# Fitting an antibody to a charged, helical surface

How do you grip a surface crowded with lysine, arginine and glutamate? Their charged tips are comfortable in water, so a binder must repay whatever hydration it strips away. That is the problem posed by this mostly helical site on a lysozyme inhibitor LprI-like N-terminal domain-containing protein from Gammaproteobacteria.

Target: MNFMTKTTLALLATSGLAAALISPLANAAHPSFDCAKATHEAEQLICKDAELAELDQRLAELYATLMKHTPASQQGALKTEQRGWVKGRNDCWKSDDQRGCIKAEYRSRIKELKDR

Starting antibody Fv: VH: EVQLVESGPALVKPTQTLTLTCSFSGFSLSTSPTLLSWIRQPPGKALEWLALIIDIRGKDYITYSSSLKTRLTISKDTSKSQVVLTMTNMDPVDTATYYCAREGESDPDGGVGFDLWGRGTLVTVSS VL: QPVLTQPPSASGTPGQRVTISCSGSSSIIADYEISWYQQVPGTAPKLLIYGDNKRASGVPDRFSGSKSATSASLAISGLQSEDEADYYCAATPLDGGDGAVFGGGTKLTVL

Structure prediction before any mutation:
């Protein structure tokens, strides 16, 4: 889950991962959603792929920043966009090249959010 | 005044392709992000979600039911205010009322539902 | 695809309170938003409850929704004869997957 849902926002307070923070240099990327709860195969692939996880984190940061600067009356529309985008990203499981499909969706969405 | 209206054939023979049109008025898929779905209901049975489409700044995002994905195609025609569903290789078990439905705009703290439904169109698949 | 289970029927008398349950695995109920629909036979479904417990516009206060980790409930207080209908729960994934999953429906009879 990312910052687009209230359940995701509650789950991002996972301060109990102190033991897992000792491994490689501290800026290794992970996706914005809880991989322990990821049951969709597209999400599972994102969790296991460092490049896709980094793209997800970049997108989640852009989305969170955009949401903070979006007036309350328009936040519903932005959430609707993101819900639809996530569903489309996960539909990449139907592609012969799931990884390539997901990567292209992230790159396209990041560019689109930056242009706002 | 916001409306969705389904149209298509009432009778289809097995193996034929079904084409359904959802005509909408009172809103635009291209100027306000809206998730539009097709949902069917066999007579006396439960609702089954089929497909959805959303236009985000000129790009369509589409999802199909996993069990039916090889048979379904959804597209939109913004100039006609229409969304079209095509379902191939129809079978008598596909007899159902077919609805188009809109997911409403999310609350600031989350929450959506299908807040607008068409009246439905009954499609009978008869051998 | 996940399964939502509802009792096939429920009944009550006018003025009473009736609850209709919707159960599934804990990951389905907890990680999804629940909505509820009323369908009078021969008509399209009408949204009653979205976001687990929020009433749709125009829905009377006597309709309410709640959710726990493994189940959701629709409660109808002050039951009226026009509440006789089929009721469906739906679970919408918060961050991906297919679209909504519907329960099997509950036929409510007002005695």
């Amino acid at each position: 889950m990312n910052f687009m849902t209230k359940t995701t926002l509650a789950l991002l307070a996972t301060s109990g991962l102190a033991a897992a923070l000792i491994s490689p240099l501290a800026n290794a990327a992970h996706p914005s959603f809880d991989c322990a709860k990821a049951t969709h195969e597209a999400e599972q692939l994102i969790c296991k792929d460092a490049e896709l996880a980094e793209l997800d984190q970049r997108l989640a940061e852009l989305y969170a920043t955009l949401m903070k600067h979006t007036p309350a009356s328009q936040q519903g529309a932005l959430k609707t966009e993101q819900r639809g985008w996530v569903k489309g990203r996960n539909d990449c499981w139907k592609s012969d090249d799931q990884r390539g499909c997901i990567k292209a969706e992230y790159r396209s969405r990041i560019k689109e959010l930056k242009d706002r | 005044e916001v409306q969705l209206v389904e149209s298509g054939p009432a009778l289809v023979k097995p193996t034929q392709t079904l084409t359904l049109t959802c005509s909408f008025s009172g809103f635009s898929l291209s100027t306000s992000p809206t998730l539009l779905s097709w949902i069917r209901q066999p007579p006396g049975k439960a609702l089954e979600w089929l497909a959805l489409i959303i236009d985000i700044r000129g790009k369509d995002y589409i999802t199909y039911s996993s069990s039916l994905k090889t048979r379904l195609t959804i597209s939109k025609d913004t100039s006609k205010s229409q969304v079209v569903l095509t379902m191939t290789n129809m079978d008598p078990v596909d007899t159902a009322t077919y609805y188009c439905a809109r997911e409403g705009e999310s609350d600031p703290d989350g929450g959506v539902g299908f807040d607008l439904w068409g009246r439905g169109t009954l499609v009978t698949v008869s051998s | 695809q996940p399964v939502l289970t509802q009792p096939p029927s429920a009944s009550g008398t006018p003025g009473q309170r009736v609850t209709i349950s919707c159960s599934g695995s804990s990951s389905i109920i907890a990680d999804y938003e629940i909505s509820w629909y009323q369908q009078v036979p021969g008509t399209a479904p009408k949204l009653l409850i979205y976001g687990d417990n929020k009433r749709a516009s125009g829905v009377p206060d006597r309709f309410s929704g709640s959710k726990s980790a493994t189940s959701a409930s629709l409660a109808i207080s002050g039951l009226q004869s026009e509440d006789e209908a089929d009721y469906y729960c739906a679970a919408t994934p918060l961050d991906g997957g297919d679209g909504a999953v519907f329960g099997g429906g509950t036929k409510l009879t007002v005695l």

All structures and binding changes here come from computation, not measurement. Residues are numbered sequentially along each chain, without an antibody numbering scheme. Each trial modifies the baseline, the best design so far, and is compared with it.

## Heavy-chain CDR2 and the CDR3 loops

Trial 1. Should I prioritize tyrosine in place of heavy-chain Ile56 when choosing binders to make?

Result: No, predicted binding falls sharply. This CDR2 isoleucine rests against the target's Glu81 and Trp85. An aromatic ring may be too bulky there, but the variant yields no reliable pose to inspect.

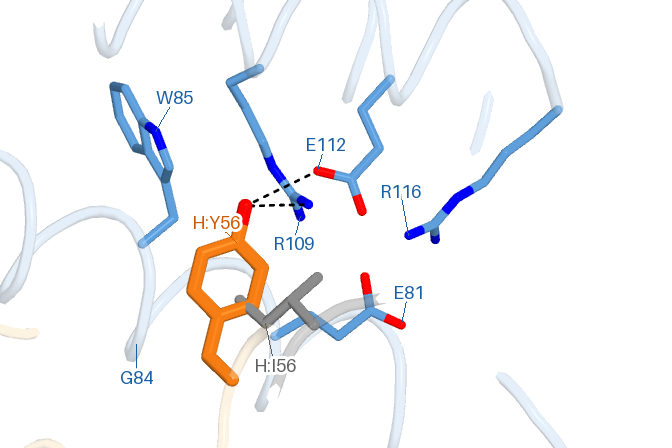
Tyrosine (orange) in place of heavy-chain Ile56 (gray), with target residues including Glu81 and Trp85 (blue). Here and below, any dashes link polar atoms that lie close in one sampled model; the discussion ignores those that don't recur across predictions.

Trial 2. Is leucine in place of heavy-chain Ile56 a neutral change?

Result: No, it is predicted to be highly detrimental. Again, no dependable pose emerges. Leucine matches isoleucine in size but branches differently, suggesting that shape matters against target Glu81 and Trp85.

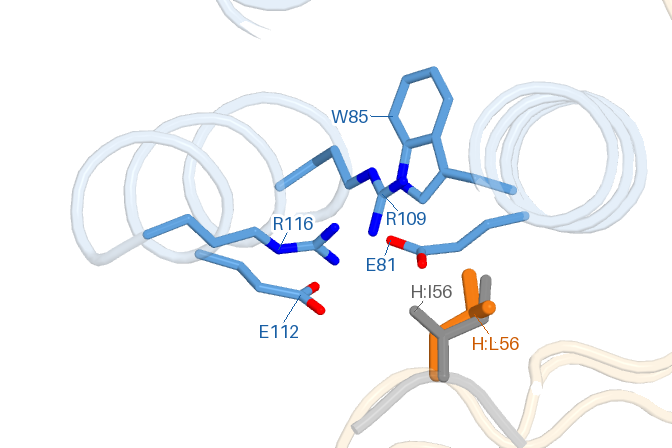
Leucine in place of heavy-chain Ile56, with target Glu81 and Trp85.

Trial 3. Do serine in place of heavy-chain Tyr61, tryptophan in place of heavy-chain Asp107 and glutamate in place of light-chain Gly96 together weaken or strengthen the association?

Result: They weaken it in the model. Ser61 trades tyrosine's packing on target Trp85 and Gly88 for hydrogen bonds to target Lys87 and Asp91. In the CDR3 loops, Trp107 loses a backbone hydrogen bond to target Lys79, and Glu96 only grazes the surface. The pose also moves, and no single substitution can be blamed.

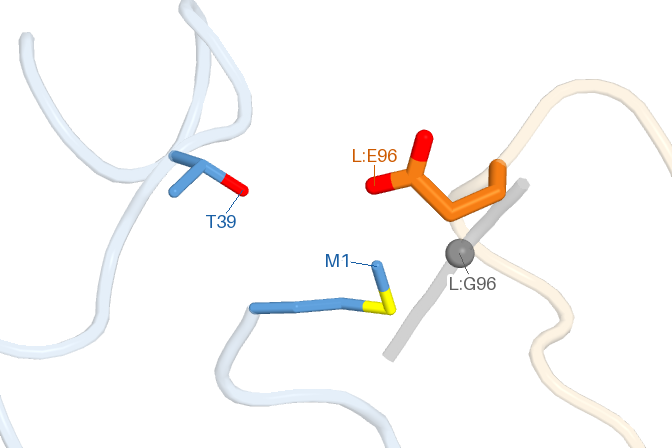
Glutamate in place of light-chain Gly96, overlaid in the new pose, with target Met1 and Thr39.

Trial 4. How does arginine in place of heavy-chain Lys59, with glutamate in place of light-chain Asp95, look for binding?

Result: Promising, as predicted binding improves. Arg59 preserves the salt bridge to target Glu105. Asp95 sat close to the target's similarly charged Glu43, whereas the longer Glu95 only brushes it, and the backbone of light-chain Gly97 gains a hydrogen bond to it. Reduced repulsion may help, though neither substitution is tested alone. Both join the baseline.

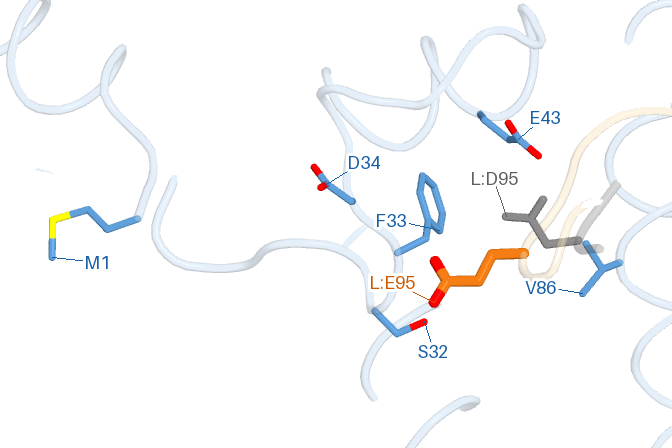
Glutamate in place of light-chain Asp95, with target Phe33 and Glu43.

## Heavy-chain CDR3 and CDR1

Trial 5. Should I prioritize leucine in place of heavy-chain Val112?

Result: No, computed binding falls. Both side chains lie against target Arg83, but that arginine switches its salt bridge from heavy-chain Glu103 to light-chain Glu33. The extra carbon may disturb the surrounding fit.

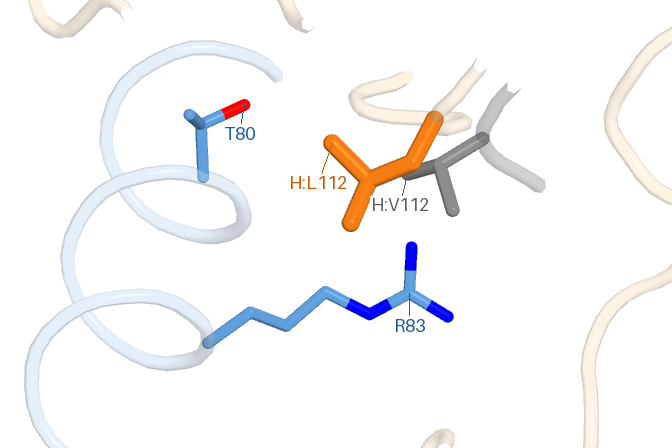
Leucine in place of heavy-chain Val112, with target Thr80 and Arg83.

Trial 6. Is serine in place of heavy-chain Glu105 neutral for binding?

Result: No, it is predicted to be detrimental. Either residue merely skims target Gly76 and Thr80, while a backbone hydrogen bond to target Lys79 passes from heavy-chain Pro108 to its neighbor Asp109. These contacts do not explain the loss.

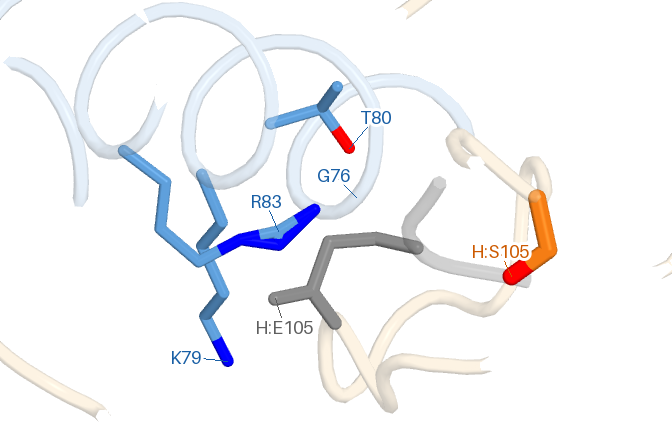
Serine in place of heavy-chain Glu105, with target Gly76 and Thr80.

Trial 7. Does leucine in place of heavy-chain Pro33, with serine in place of heavy-chain Glu105, weaken or strengthen the association?

Result: It greatly weakens the modelled association. In CDR1, Leu33 keeps proline's contacts with target Ala77 and Glu81, and Ser105 settles against target Ala77 and Thr80. However, heavy-chain Ile54 loses its packing on that threonine. The pair fares worse than serine alone, perhaps because proline's rigidity supports this pose.

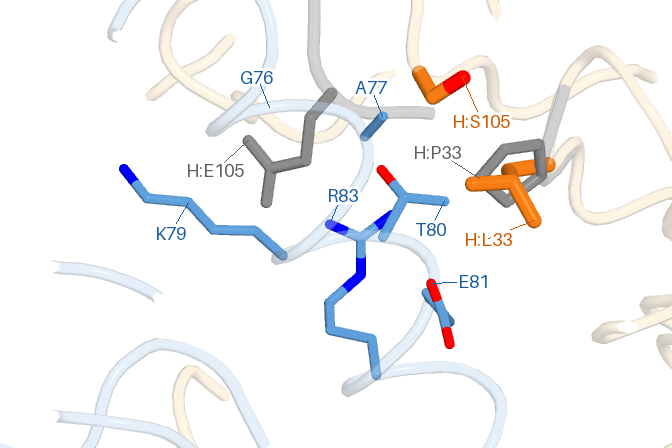
Leucine and serine in place of heavy-chain Pro33 and Glu105, with target Ala77, Thr80 and Glu81.

## Light-chain CDR3 and the heavy-chain loops

Trial 8. How does lysine in place of light-chain Gly97 look?

Result: Poor, as predicted binding deteriorates. Glycine's backbone hydrogen bond to target Glu43 disappears, and lysine offers only a glancing contact with target Thr39, apparently too little compensation.

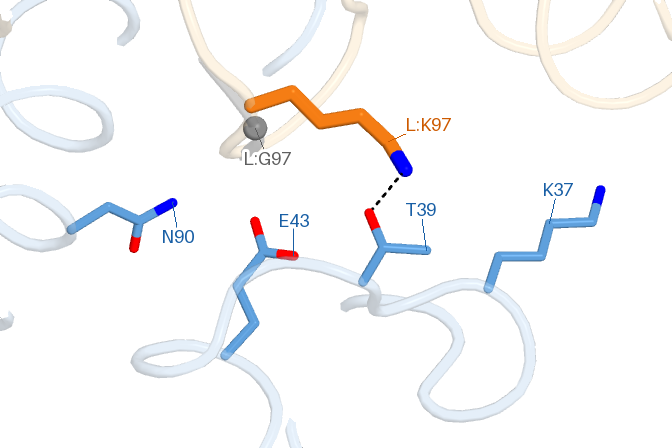
Lysine in place of light-chain Gly97, with target Thr39 and Glu43.

Trial 9. Should I prioritize combining leucine in place of heavy-chain Pro33, serine in place of heavy-chain Glu105 and leucine in place of light-chain Gly97?

Result: Yes, predicted binding rises, and all three enter the baseline. The antibody repositions, with Leu97 exchanging glycine's bond to target Glu43 for packing across target Arg83, Gly84 and Lys87. Leu33 still meets target Ala77, while Ser105 has no consistent partner.

Only Leu97 separates this variant from trial 7, so it accounts for the rescue. A helical glycine between long side chains plausibly leaves a hollow, lined by their hydrocarbon stems, that suits leucine.

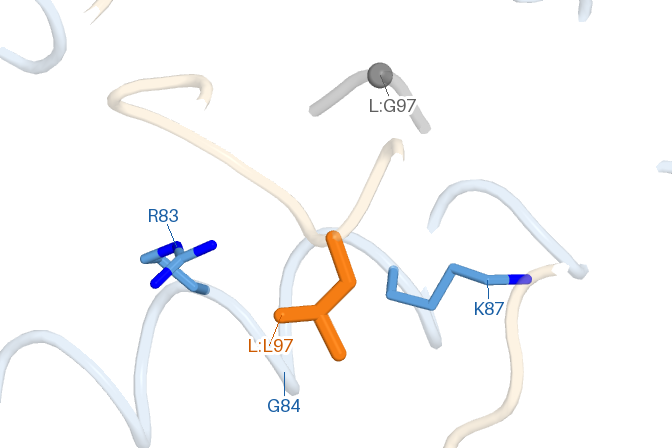
Leucine in place of light-chain Gly97, overlaid in the new pose, with target Arg83, Gly84 and Lys87.

Trial 10. Is histidine in place of heavy-chain Pro108, with leucine in place of light-chain Pro93, a neutral change?

Result: No, it is predicted to be very damaging. Both positions make scant contact before and after, yet the pose changes and backbone hydrogen bonds to target Arg83 and Lys87 vanish elsewhere. Either proline may be bracing its CDR3 loop.

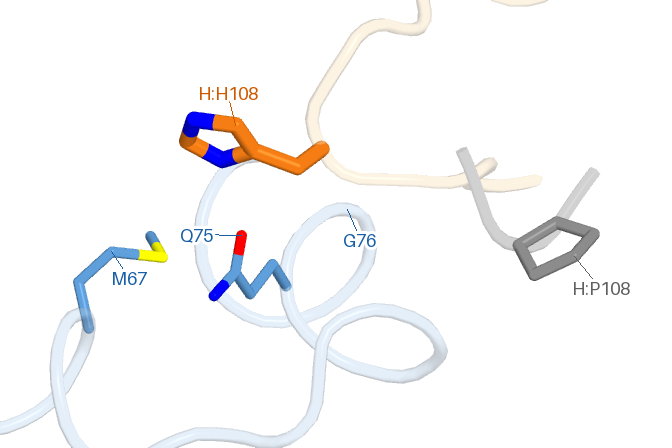
Histidine in place of heavy-chain Pro108, overlaid in the new pose, with target Gln75 and Gly76.

Trial 11. Do methionine in place of heavy-chain Leu33 and leucine in place of heavy-chain Ile56 weaken or strengthen the association?

Result: They severely weaken it in the model. Position 33 moves its packing from target Ala77 to Glu81, while Leu56 keeps target Glu81 and adds Gly84. Light-chain Asp98 loses its hydrogen bond to target His40. Trial 2 makes Leu56 a suspect, though methionine may contribute.

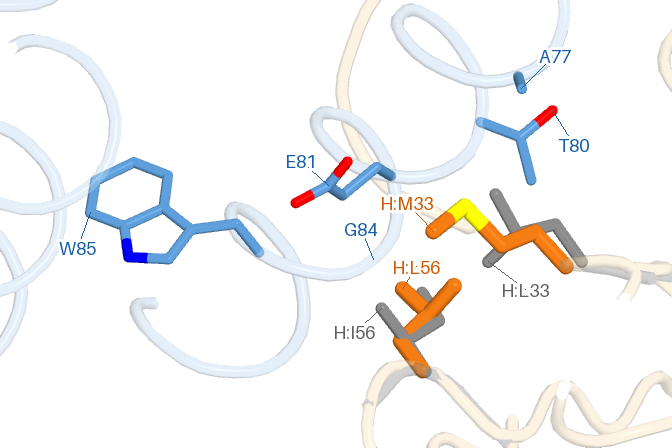
Methionine and leucine in place of heavy-chain Leu33 and Ile56, with target Ala77, Glu81 and Gly84.

Trial 12. How does serine in place of light-chain Leu97 look?

Result: Very poor, with predicted binding dropping steeply. No trustworthy pose remains. A small, polar serine presumably cannot replace leucine's packing across target Arg83, Gly84 and Lys87.

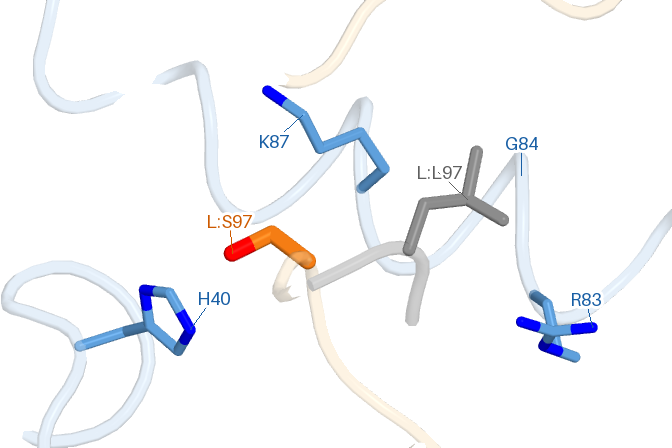
Serine in place of light-chain Leu97, laid onto the earlier pose, with target Arg83, Gly84 and Lys87.

Trial 13. Should I prioritize valine in place of light-chain Pro93?

Result: No, expected binding plunges and the pose becomes uncertain. Proline hardly reaches target Arg83, so direct contact explains little. Together with trial 10, this suggests that its ring holds the loop in shape.

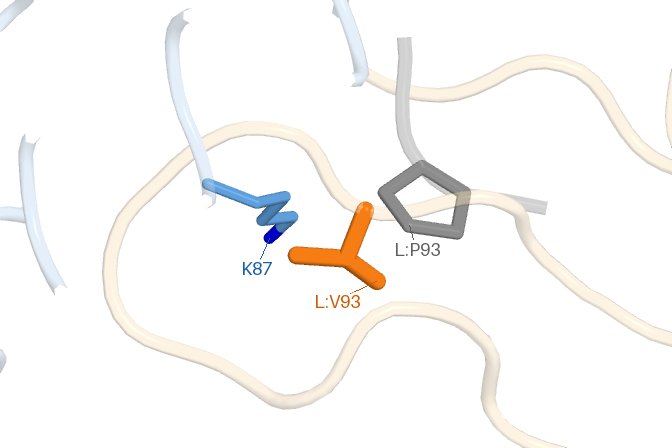
Valine in place of light-chain Pro93, with target Lys87.

Trial 14. Is aspartate in place of light-chain Gly96 neutral?

Result: No, it is predicted to be beneficial, and it joins the baseline. Aspartate retains the backbone hydrogen bond to target Arg83 and adds packing on target Val86. That contact, or a less flexible backbone, may outweigh the nearby negative charge of target Glu43.

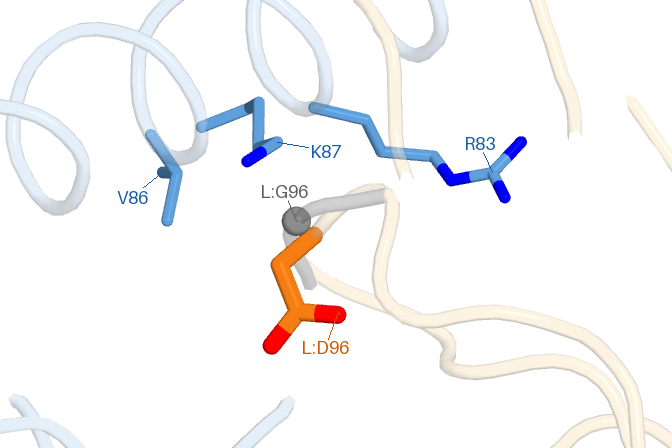
Aspartate in place of light-chain Gly96, with target Arg83, Val86 and Lys87.

## The heavy chain around target Thr80

Trial 15. Does methionine in place of heavy-chain Ile54 weaken or strengthen the association?

Result: It greatly weakens the computed association. This CDR2 position goes from brushing target Thr80 to pressing against it, but heavy-chain Leu33 loses its packing on target Glu81. The longer side chain may make its contact at a neighbor's expense.

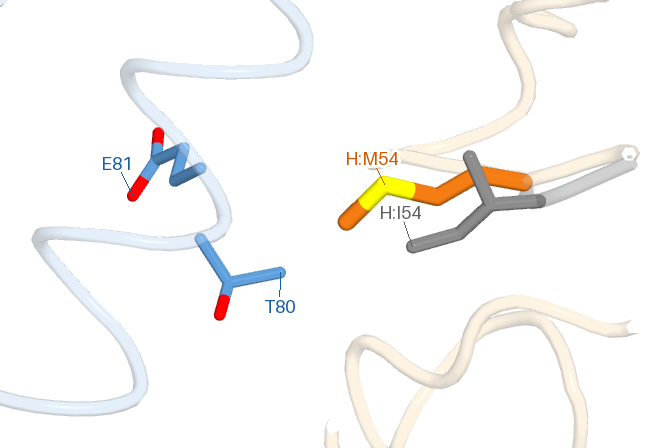
Methionine in place of heavy-chain Ile54, with target Thr80 and Glu81.

Trial 16. How do asparagines in place of heavy-chain Leu33 and Gly110 look?

Result: Poor, as predicted binding declines. Leucine's packing across target Ala77, Thr80 and Glu81 gives way to a hydrogen bond with that alanine's backbone. Asn110 gains contacts with target Gln75 and Gly76, but heavy-chain Asp109 loses its backbone bond to target Lys79. The new polar contacts may not repay these losses, though the substitutions' effects cannot be separated.

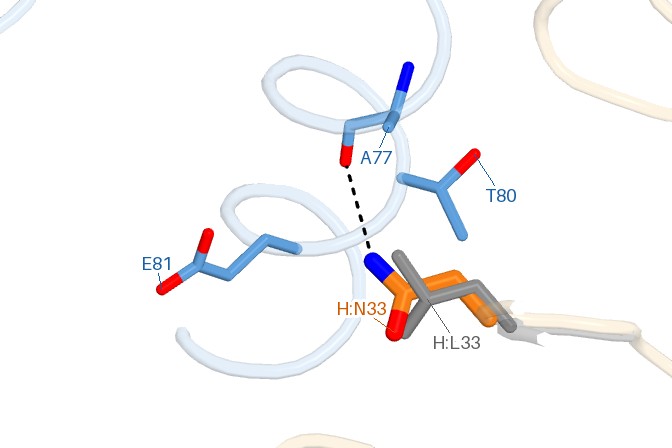
Asparagine in place of heavy-chain Leu33, with target Ala77, Thr80 and Glu81.

## The whole interface

The best design comes from trial 14 and is predicted to bind far better than the starting antibody. Its new residues are heavy-chain Leu33, Arg59 and Ser105, and light-chain Glu95, Asp96 and Leu97.

Final design: VH: EVQLVESGPALVKPTQTLTLTCSFSGFSLSTSLTLLSWIRQPPGKALEWLALIIDIRGRDYITYSSSLKTRLTISKDTSKSQVVLTMTNMDPVDTATYYCAREGSSDPDGGVGFDLWGRGTLVTVSS VL: QPVLTQPPSASGTPGQRVTISCSGSSSIIADYEISWYQQVPGTAPKLLIYGDNKRASGVPDRFSGSKSATSASLAISGLQSEDEADYYCAATPLEDLDGAVFGGGTKLTVL

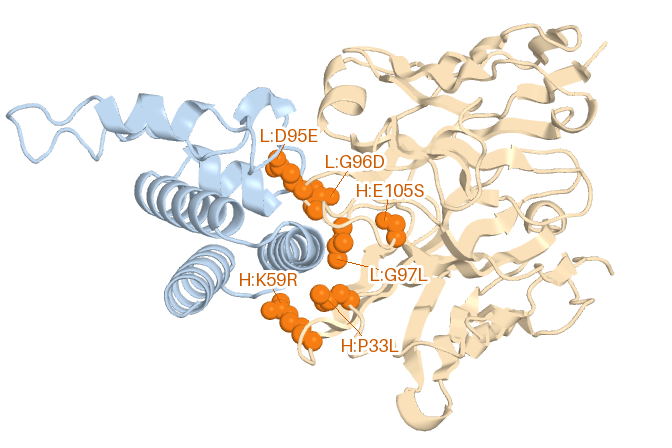
The final complex, with the target pale blue, the binder pale orange and substituted side chains as orange spheres.

The predictions favor well-fitted nonpolar packing along the target helix from Ala77 to Gly88. That means leucine at light-chain position 97, isoleucine at heavy-chain 56 and, less certainly, leucine and tyrosine at heavy-chain 33 and 61.

Complementary charges surround this packing. Heavy-chain Arg57 pairs with target Glu81 and Glu112, heavy-chain Arg59 with target Glu105, heavy-chain Glu103 with target Arg83, and light-chain Asp31 with target Lys37. Acidic side chains also suit light-chain positions 95 and 96, where they pack against the target without forming salt bridges.

The predictions argue against serine or lysine at light-chain 97, longer side chains at heavy-chain 54 and 112, and replacing light-chain Pro93. On this surface, even a conservative-looking substitution can carry a large predicted cost.